Q: How does a small helical protein hold on to a site that mixes greasy side chains, charged ones and backbone groups in need of hydrogen bonds? Here the target is a nuclear transport factor 2 family protein from Hyphomicrobiales, and the minibinder has 63 residues.

The target sequence is: MTRSPKNSQLPTRSARQVFEDHLRLRLQGRLEEDLARNYAADVVLLTVNSNDCGHDALRNSARRLREQLPGAKFELIKKQVRERFALLIWRATSARFDAADGADTFFIQDGLIRLQTIHYRLLLSADY

The starting binder is: SPVYTTKSGYKLFKELFNIAKKSPNPEENKKKGEELFKEFKKAKTKEEKNYVINKAKELILSM

Computed backbone of the complex, before any changes:
């Protein structure tokens, strides 16, 4: 008795599911799990100081953010999801700098982030 | 937008040098920071200081 194995019929995650899981993991400091689960291997990252691709682009971006905002407390101000697109508006406070007017955009297709942009302004914390 | 003072400018440069030494190109970034800090100390007007501060922020973002 032989029967061809059935392909997995697990549904591909929606853009909203990927976006929310990404945010959850990053707020928990779980960068490598986020990259493995939510990011395409060839993801494109566009920022004021980078035009790069791949998971290493995201690792470099995360390293810069950690140095600029050590011990950051992030505030997620607004989330918008439409079809394959997501927007996050955020800010952060930290011991070194604050980040104002944070905005990330995402293109999410086939259960993976394919493009992300990141923009924010650095502020000195002591200038409150 | 925040307005940077002389005091806040010195704080920015202190943090810039702390980040630069941990960056992938620490000697290059330190040199760039020292040139900007020299220009910051020479700046006389608020506009001149803000220009240098914005350049320093650009450097920080790229390190």

A: It has to cover nonpolar surface while finding partners for any polar groups it takes away from water. All the structures and binding changes that follow are computed predictions, not measurements.

Q: What happens on mutating the binder's lysine 57 to leucine, in helix 3?

A: It is predicted to strengthen binding. Lys57 hydrogen bonds to the backbone of target Leu122, whereas leucine nestles against target Phe97, Leu122 and Leu123, a nonpolar patch that probably suits it better. Binder Tyr4 also gains a hydrogen bond to target Leu124, and binder Lys11 and Glu15 reach target Tyr128. This mutant becomes the running best, the base for further mutations.

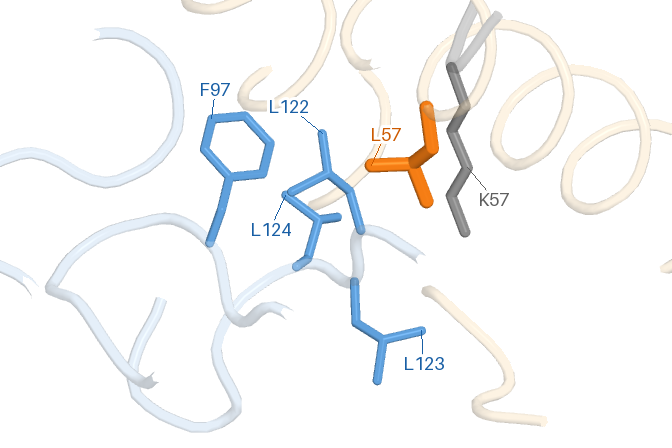
Lysine 57 to leucine, with the old side chain gray, the new one orange, and target Phe97, Leu122, Leu123 and Leu124 blue. Only one of the repeated predictions is pictured each time, with dashes for its possible hydrogen bonds; the text goes by what most predictions agree on, which may be fewer bonds.

Q: And leucine 12 to glutamine, in helix 1?

A: That is expected to hurt badly. Leu12 rests against target Phe97 and Leu124, and with glutamine no reliable bound arrangement emerges. A polar amide is probably a poor match for those greasy neighbors.

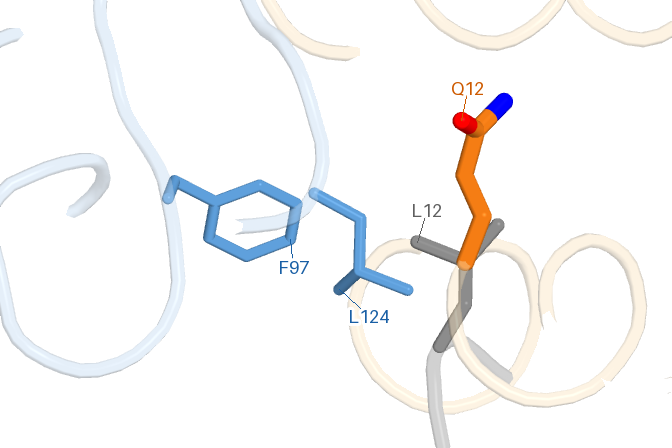
Leucine 12 to glutamine, beside target Phe97 and Leu124.

Q: What about glutamate 15 to lysine, on the same helix?

A: The predicted effect is strongly negative. Glu15 forms a salt bridge with target Arg96, hydrogen bonds to target Tyr128 and lies against target Phe97. The lysine mutant cannot be placed with confidence, plausibly because two positive charges would face each other.

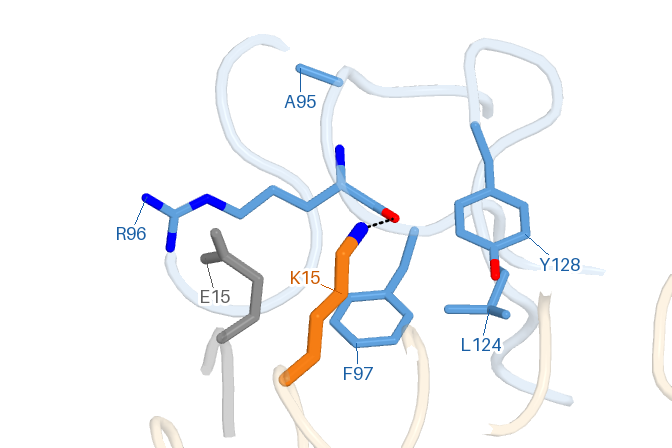
Glutamate 15 to lysine, near target Arg96, Phe97 and Tyr128.

Q: How does lysine 11 to glutamate fare, also in helix 1?

A: It is predicted to destabilize the complex greatly. Both residues touch target Tyr128, and glutamate adds a hydrogen bond to it through its backbone. However, binder Tyr4 and Glu15 lose their hydrogen bonds to the target, which may outweigh a new salt bridge from binder Lys22 to target Glu67.

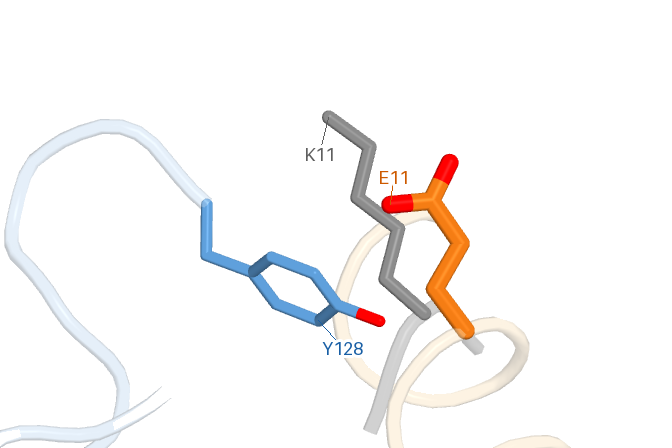
Lysine 11 to glutamate, next to target Tyr128.

Q: What does tyrosine 4 to valine do, in the loop near the binder's N terminus?

A: It is predicted to weaken binding. Tyr4 leans on target Leu124 and hydrogen bonds to its backbone. Valine, shorter and without a hydroxyl, keeps no lasting contact with the target, and gains elsewhere apparently fail to compensate.

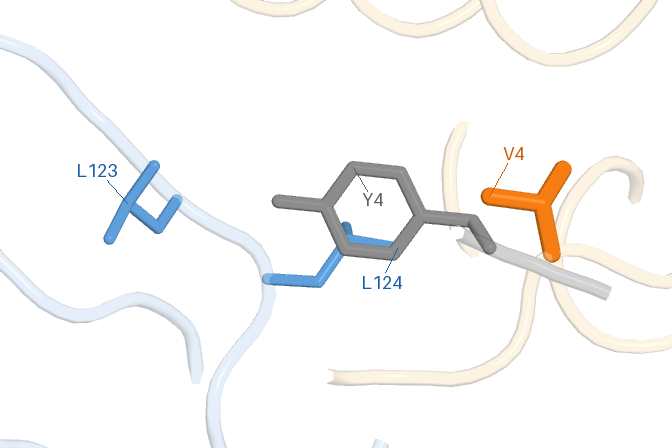
Tyrosine 4 to valine, with target Leu123 and Leu124.

Q: And glutamate 15 to glutamine?

A: This is expected to hurt a great deal. Glutamine still sits against target Arg96, Phe97 and Tyr128, but the salt bridge and hydrogen bond are gone. Since the two side chains are nearly the same shape, the comparison points to the charged carboxylate as what matters.

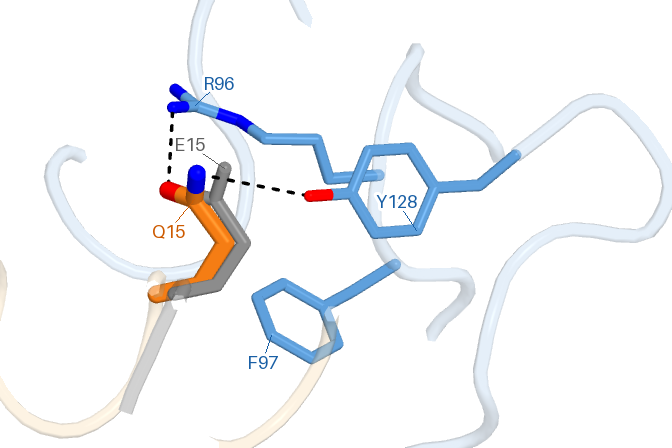
Glutamate 15 to glutamine, among target Arg96, Phe97 and Tyr128.

Q: What comes of tyrosine 4 to phenylalanine?

A: The predicted effect is negative. Phenylalanine lacks only the hydroxyl, yet loses both the hydrogen bond and the steady packing with target Leu124. That suggests the hydroxyl holds the ring in place.

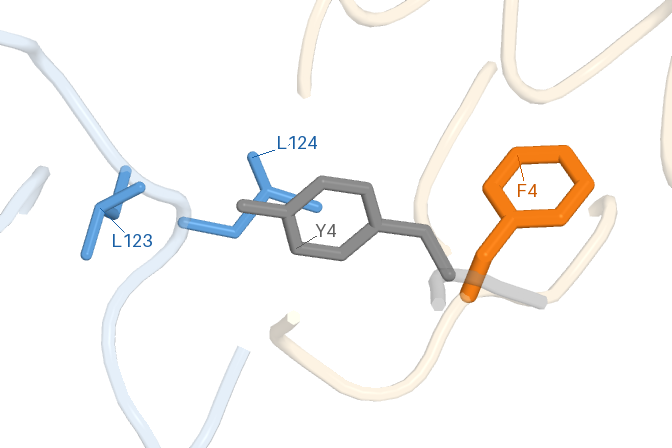
Tyrosine 4 to phenylalanine, with target Leu123 and Leu124.

Q: How about tyrosine 4 to isoleucine?

A: It is predicted to destabilize the complex. Isoleucine only grazes target Leu124, and its side chain cannot hydrogen bond. Binder Pro2 picks up contact with that leucine, but this seems a poor substitute.

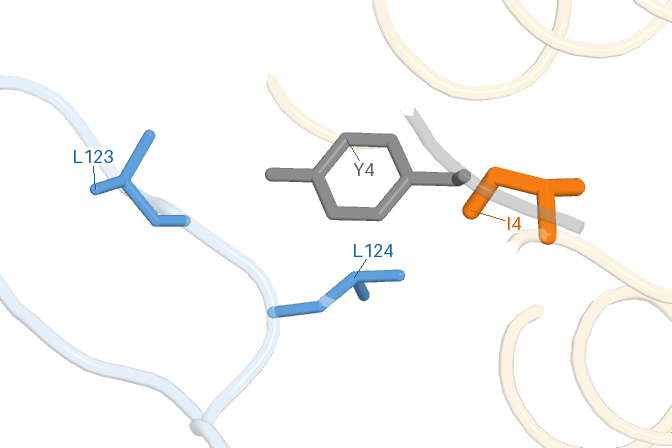
Tyrosine 4 to isoleucine, near target Leu123 and Leu124.

Q: What is the prediction for lysine 11 to leucine?

A: Binding is predicted to weaken sharply. Leucine keeps the packing against target Tyr128 and adds a backbone hydrogen bond to it, so the contacts do not explain the result. With glutamate also faring poorly, lysine's positive charge or long reach may matter.

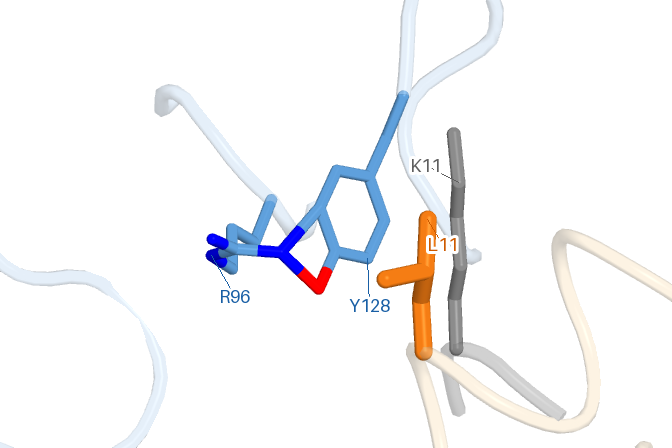
Lysine 11 to leucine, with target Arg96 and Tyr128.

Q: And leucine 61 to lysine, in helix 3?

A: That is expected to help. Lysine keeps leucine's contacts with target Tyr120 and Leu122 and adds a hydrogen bond to the Tyr120 backbone, though a backbone bond to target Asn49 is lost. Its carbon chain probably supplies the packing while its amine reaches a polar partner. Binder Ser62 also gains a backbone bond to target Arg64. Lys61 joins Leu57 in the running best.

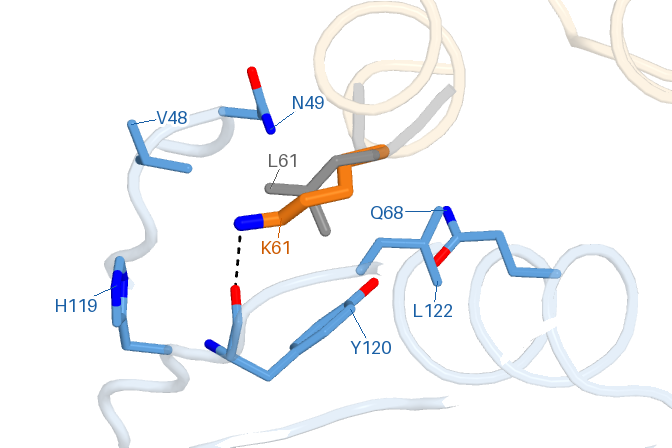
Leucine 61 to lysine, among target Asn49, Gln68, Tyr120 and Leu122.

Q: What happens with glutamate 15 to tyrosine?

A: It is expected to hurt. The ring lies against target Arg96 and Phe97 but gives up the salt bridge and this position's contacts with target Tyr128. Aromatic packing apparently cannot fully replace the charge.

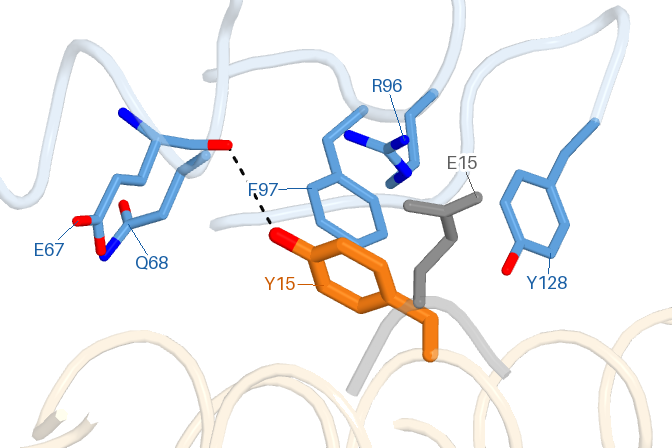
Glutamate 15 to tyrosine, near target Arg96, Phe97 and Tyr128.

Q: And glutamate 15 to arginine?

A: The mutation is predicted to destabilize the complex severely, and the binder's placement becomes uncertain. As with lysine, the likely cause is a positive charge where target Arg96 had a negative partner.

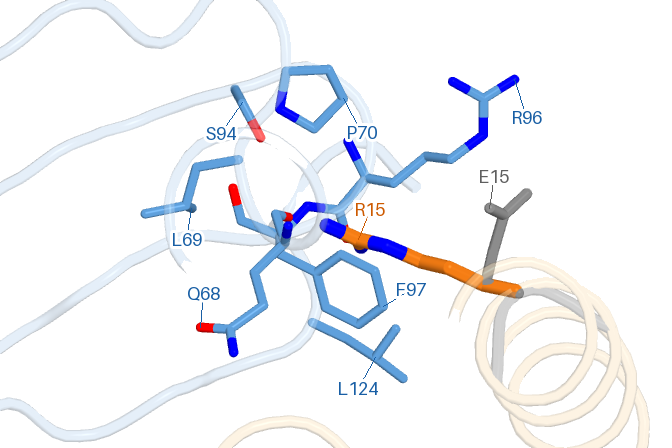
Glutamate 15 to arginine, with the mutant overlaid on the earlier design's pose near target Arg96, Phe97 and Leu124.

Q: How does leucine 12 to glutamate compare with the running best?

A: Its predicted effect is heavily negative, with no dependable binding pose. Putting a carboxylate in leucine's place against target Phe97 and Leu124 would probably strip water from a charge without offering it a partner.

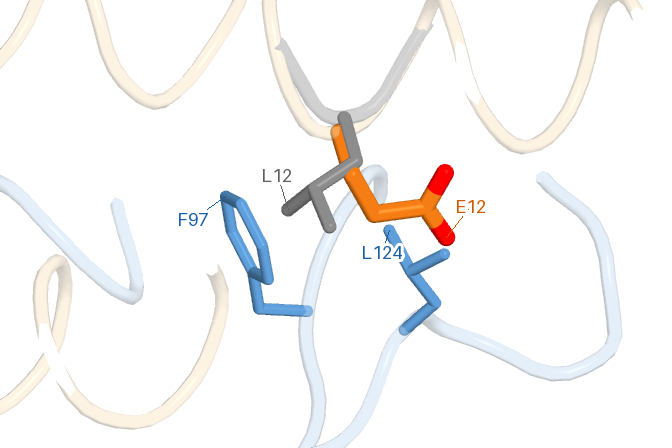
Leucine 12 to glutamate, with the mutant overlaid on the earlier design's pose beside target Phe97 and Leu124.

Q: What about lysine 61 to phenylalanine?

A: It is predicted to weaken binding substantially. The ring touches target Val48 as well as Tyr120 and Leu122, but cannot make lysine's hydrogen bond to the Tyr120 backbone. Binder Tyr4 and Glu15 lose their hydrogen bonds too, so the bulky ring may disturb the wider fit.

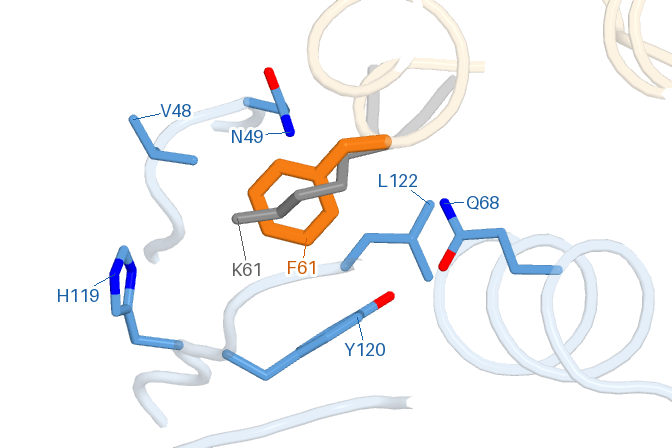
Lysine 61 to phenylalanine, among target Val48, Asn49, Tyr120 and Leu122.

Q: What does glutamate 15 to aspartate do?

A: The predicted effect is about neutral. The shorter side chain no longer packs against target Phe97 or Tyr128, yet keeps the salt bridge to Arg96 and the hydrogen bond to Tyr128. This supports charge mattering more than length here. The running best retains Glu15.

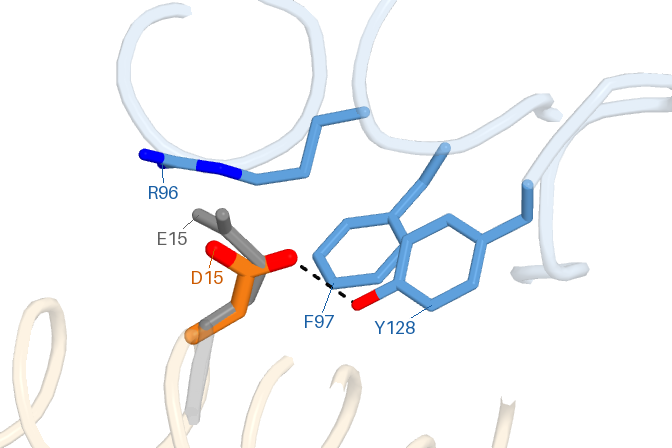
Glutamate 15 to aspartate, with target Arg96, Phe97 and Tyr128.

Q: And leucine 12 to isoleucine?

A: This is predicted to stabilize the complex. Isoleucine stays on target Leu124 but leaves Phe97, while binder Lys11 gains contact with Leu124 and binder Lys61 regains the backbone bond to target Asn49. The different branching may let the binder settle better, though other contacts are lost and the cause is unclear. Ile12 is carried into the running best.

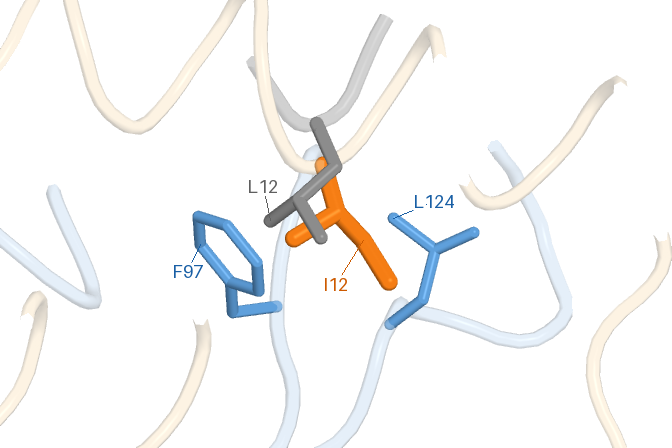
Leucine 12 to isoleucine, beside target Phe97 and Leu124.

Q: How does tyrosine 4 to leucine fare?

A: Binding is predicted to weaken. Leucine loses tyrosine's hold on target Leu124, and binder Pro2 comes away from target Leu123. Nonpolar character alone seems insufficient in this loop.

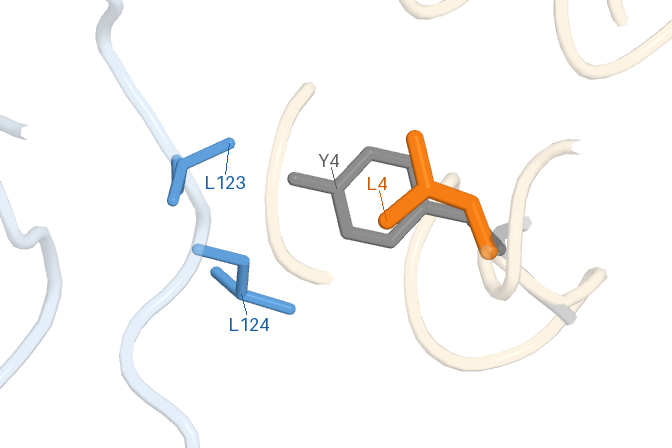
Tyrosine 4 to leucine, with target Leu123 and Leu124.

Q: What about methionine 63 to tyrosine, at the binder's C terminus?

A: It is expected to make little difference. Either residue hydrogen bonds to target Arg63 through its own backbone, which probably explains the indifference to this swap. Met63 stays.

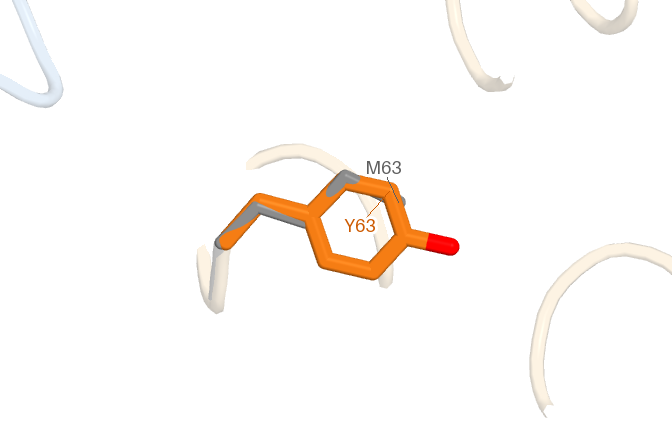
Methionine 63 to tyrosine, with no target residue near enough to draw.

Q: And tyrosine 4 to arginine?

A: That is expected to hurt severely. Although arginine can donate hydrogen bonds, it finds no stable contact to replace tyrosine's with target Leu124, and binder Pro2 leaves target Leu123. A flexible, charged side chain may be especially ill suited to these leucines.

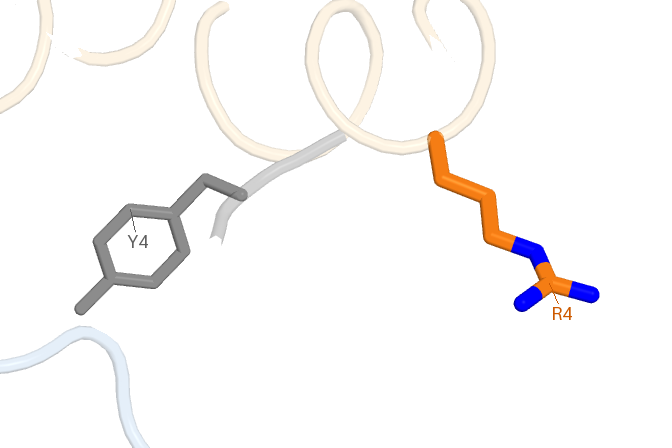
Tyrosine 4 to arginine, with the old binder overlaid on the new pose and no target residue near enough to draw.

Q: Which design comes out best overall?

A: The one combining lysine 57 to leucine, leucine 61 to lysine and leucine 12 to isoleucine. It is predicted to bind far better than the starting binder, and its interface is modelled with confidence.

Its sequence is: SPVYTTKSGYKIFKELFNIAKKSPNPEENKKKGEELFKEFKKAKTKEEKNYVINKALELIKSM

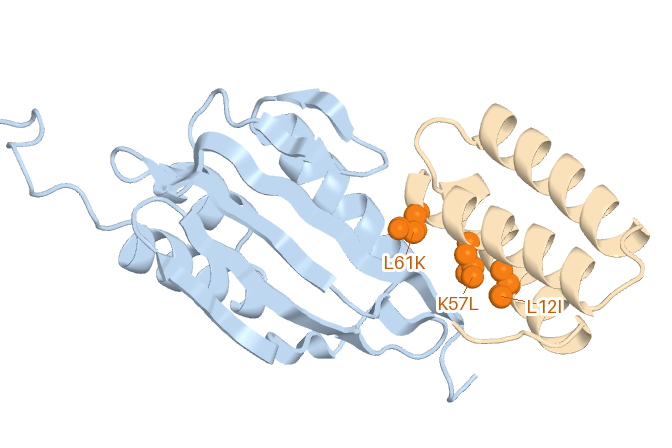
The whole final complex, with the target pale blue, the binder pale orange and the side chains that differ from the start as orange spheres.

Q: So what does this target want from a binder?

A: The predictions favor nonpolar side chains over the target's strand residues Phe97, Leu122 and Leu124, supplied by binder Leu57, Ile60 and Ile12. Around them, they favor specific polar groups on the binder: glutamate or aspartate at 15 for target Arg96 and Tyr128, tyrosine at 4 for the backbone of target Leu124, and lysine at 61 for the backbone of target Tyr120. Lysine is also preferred at 11, for less clear reasons, while position 63 binds through its backbone and accepts methionine or tyrosine.

The predictions argue against glutamine or glutamate at 12, removing or reversing the negative charge at 15, and replacing Tyr4 or Lys11. They also disfavor phenylalanine at 61, where extra nonpolar contact comes at the cost of hydrogen bonds.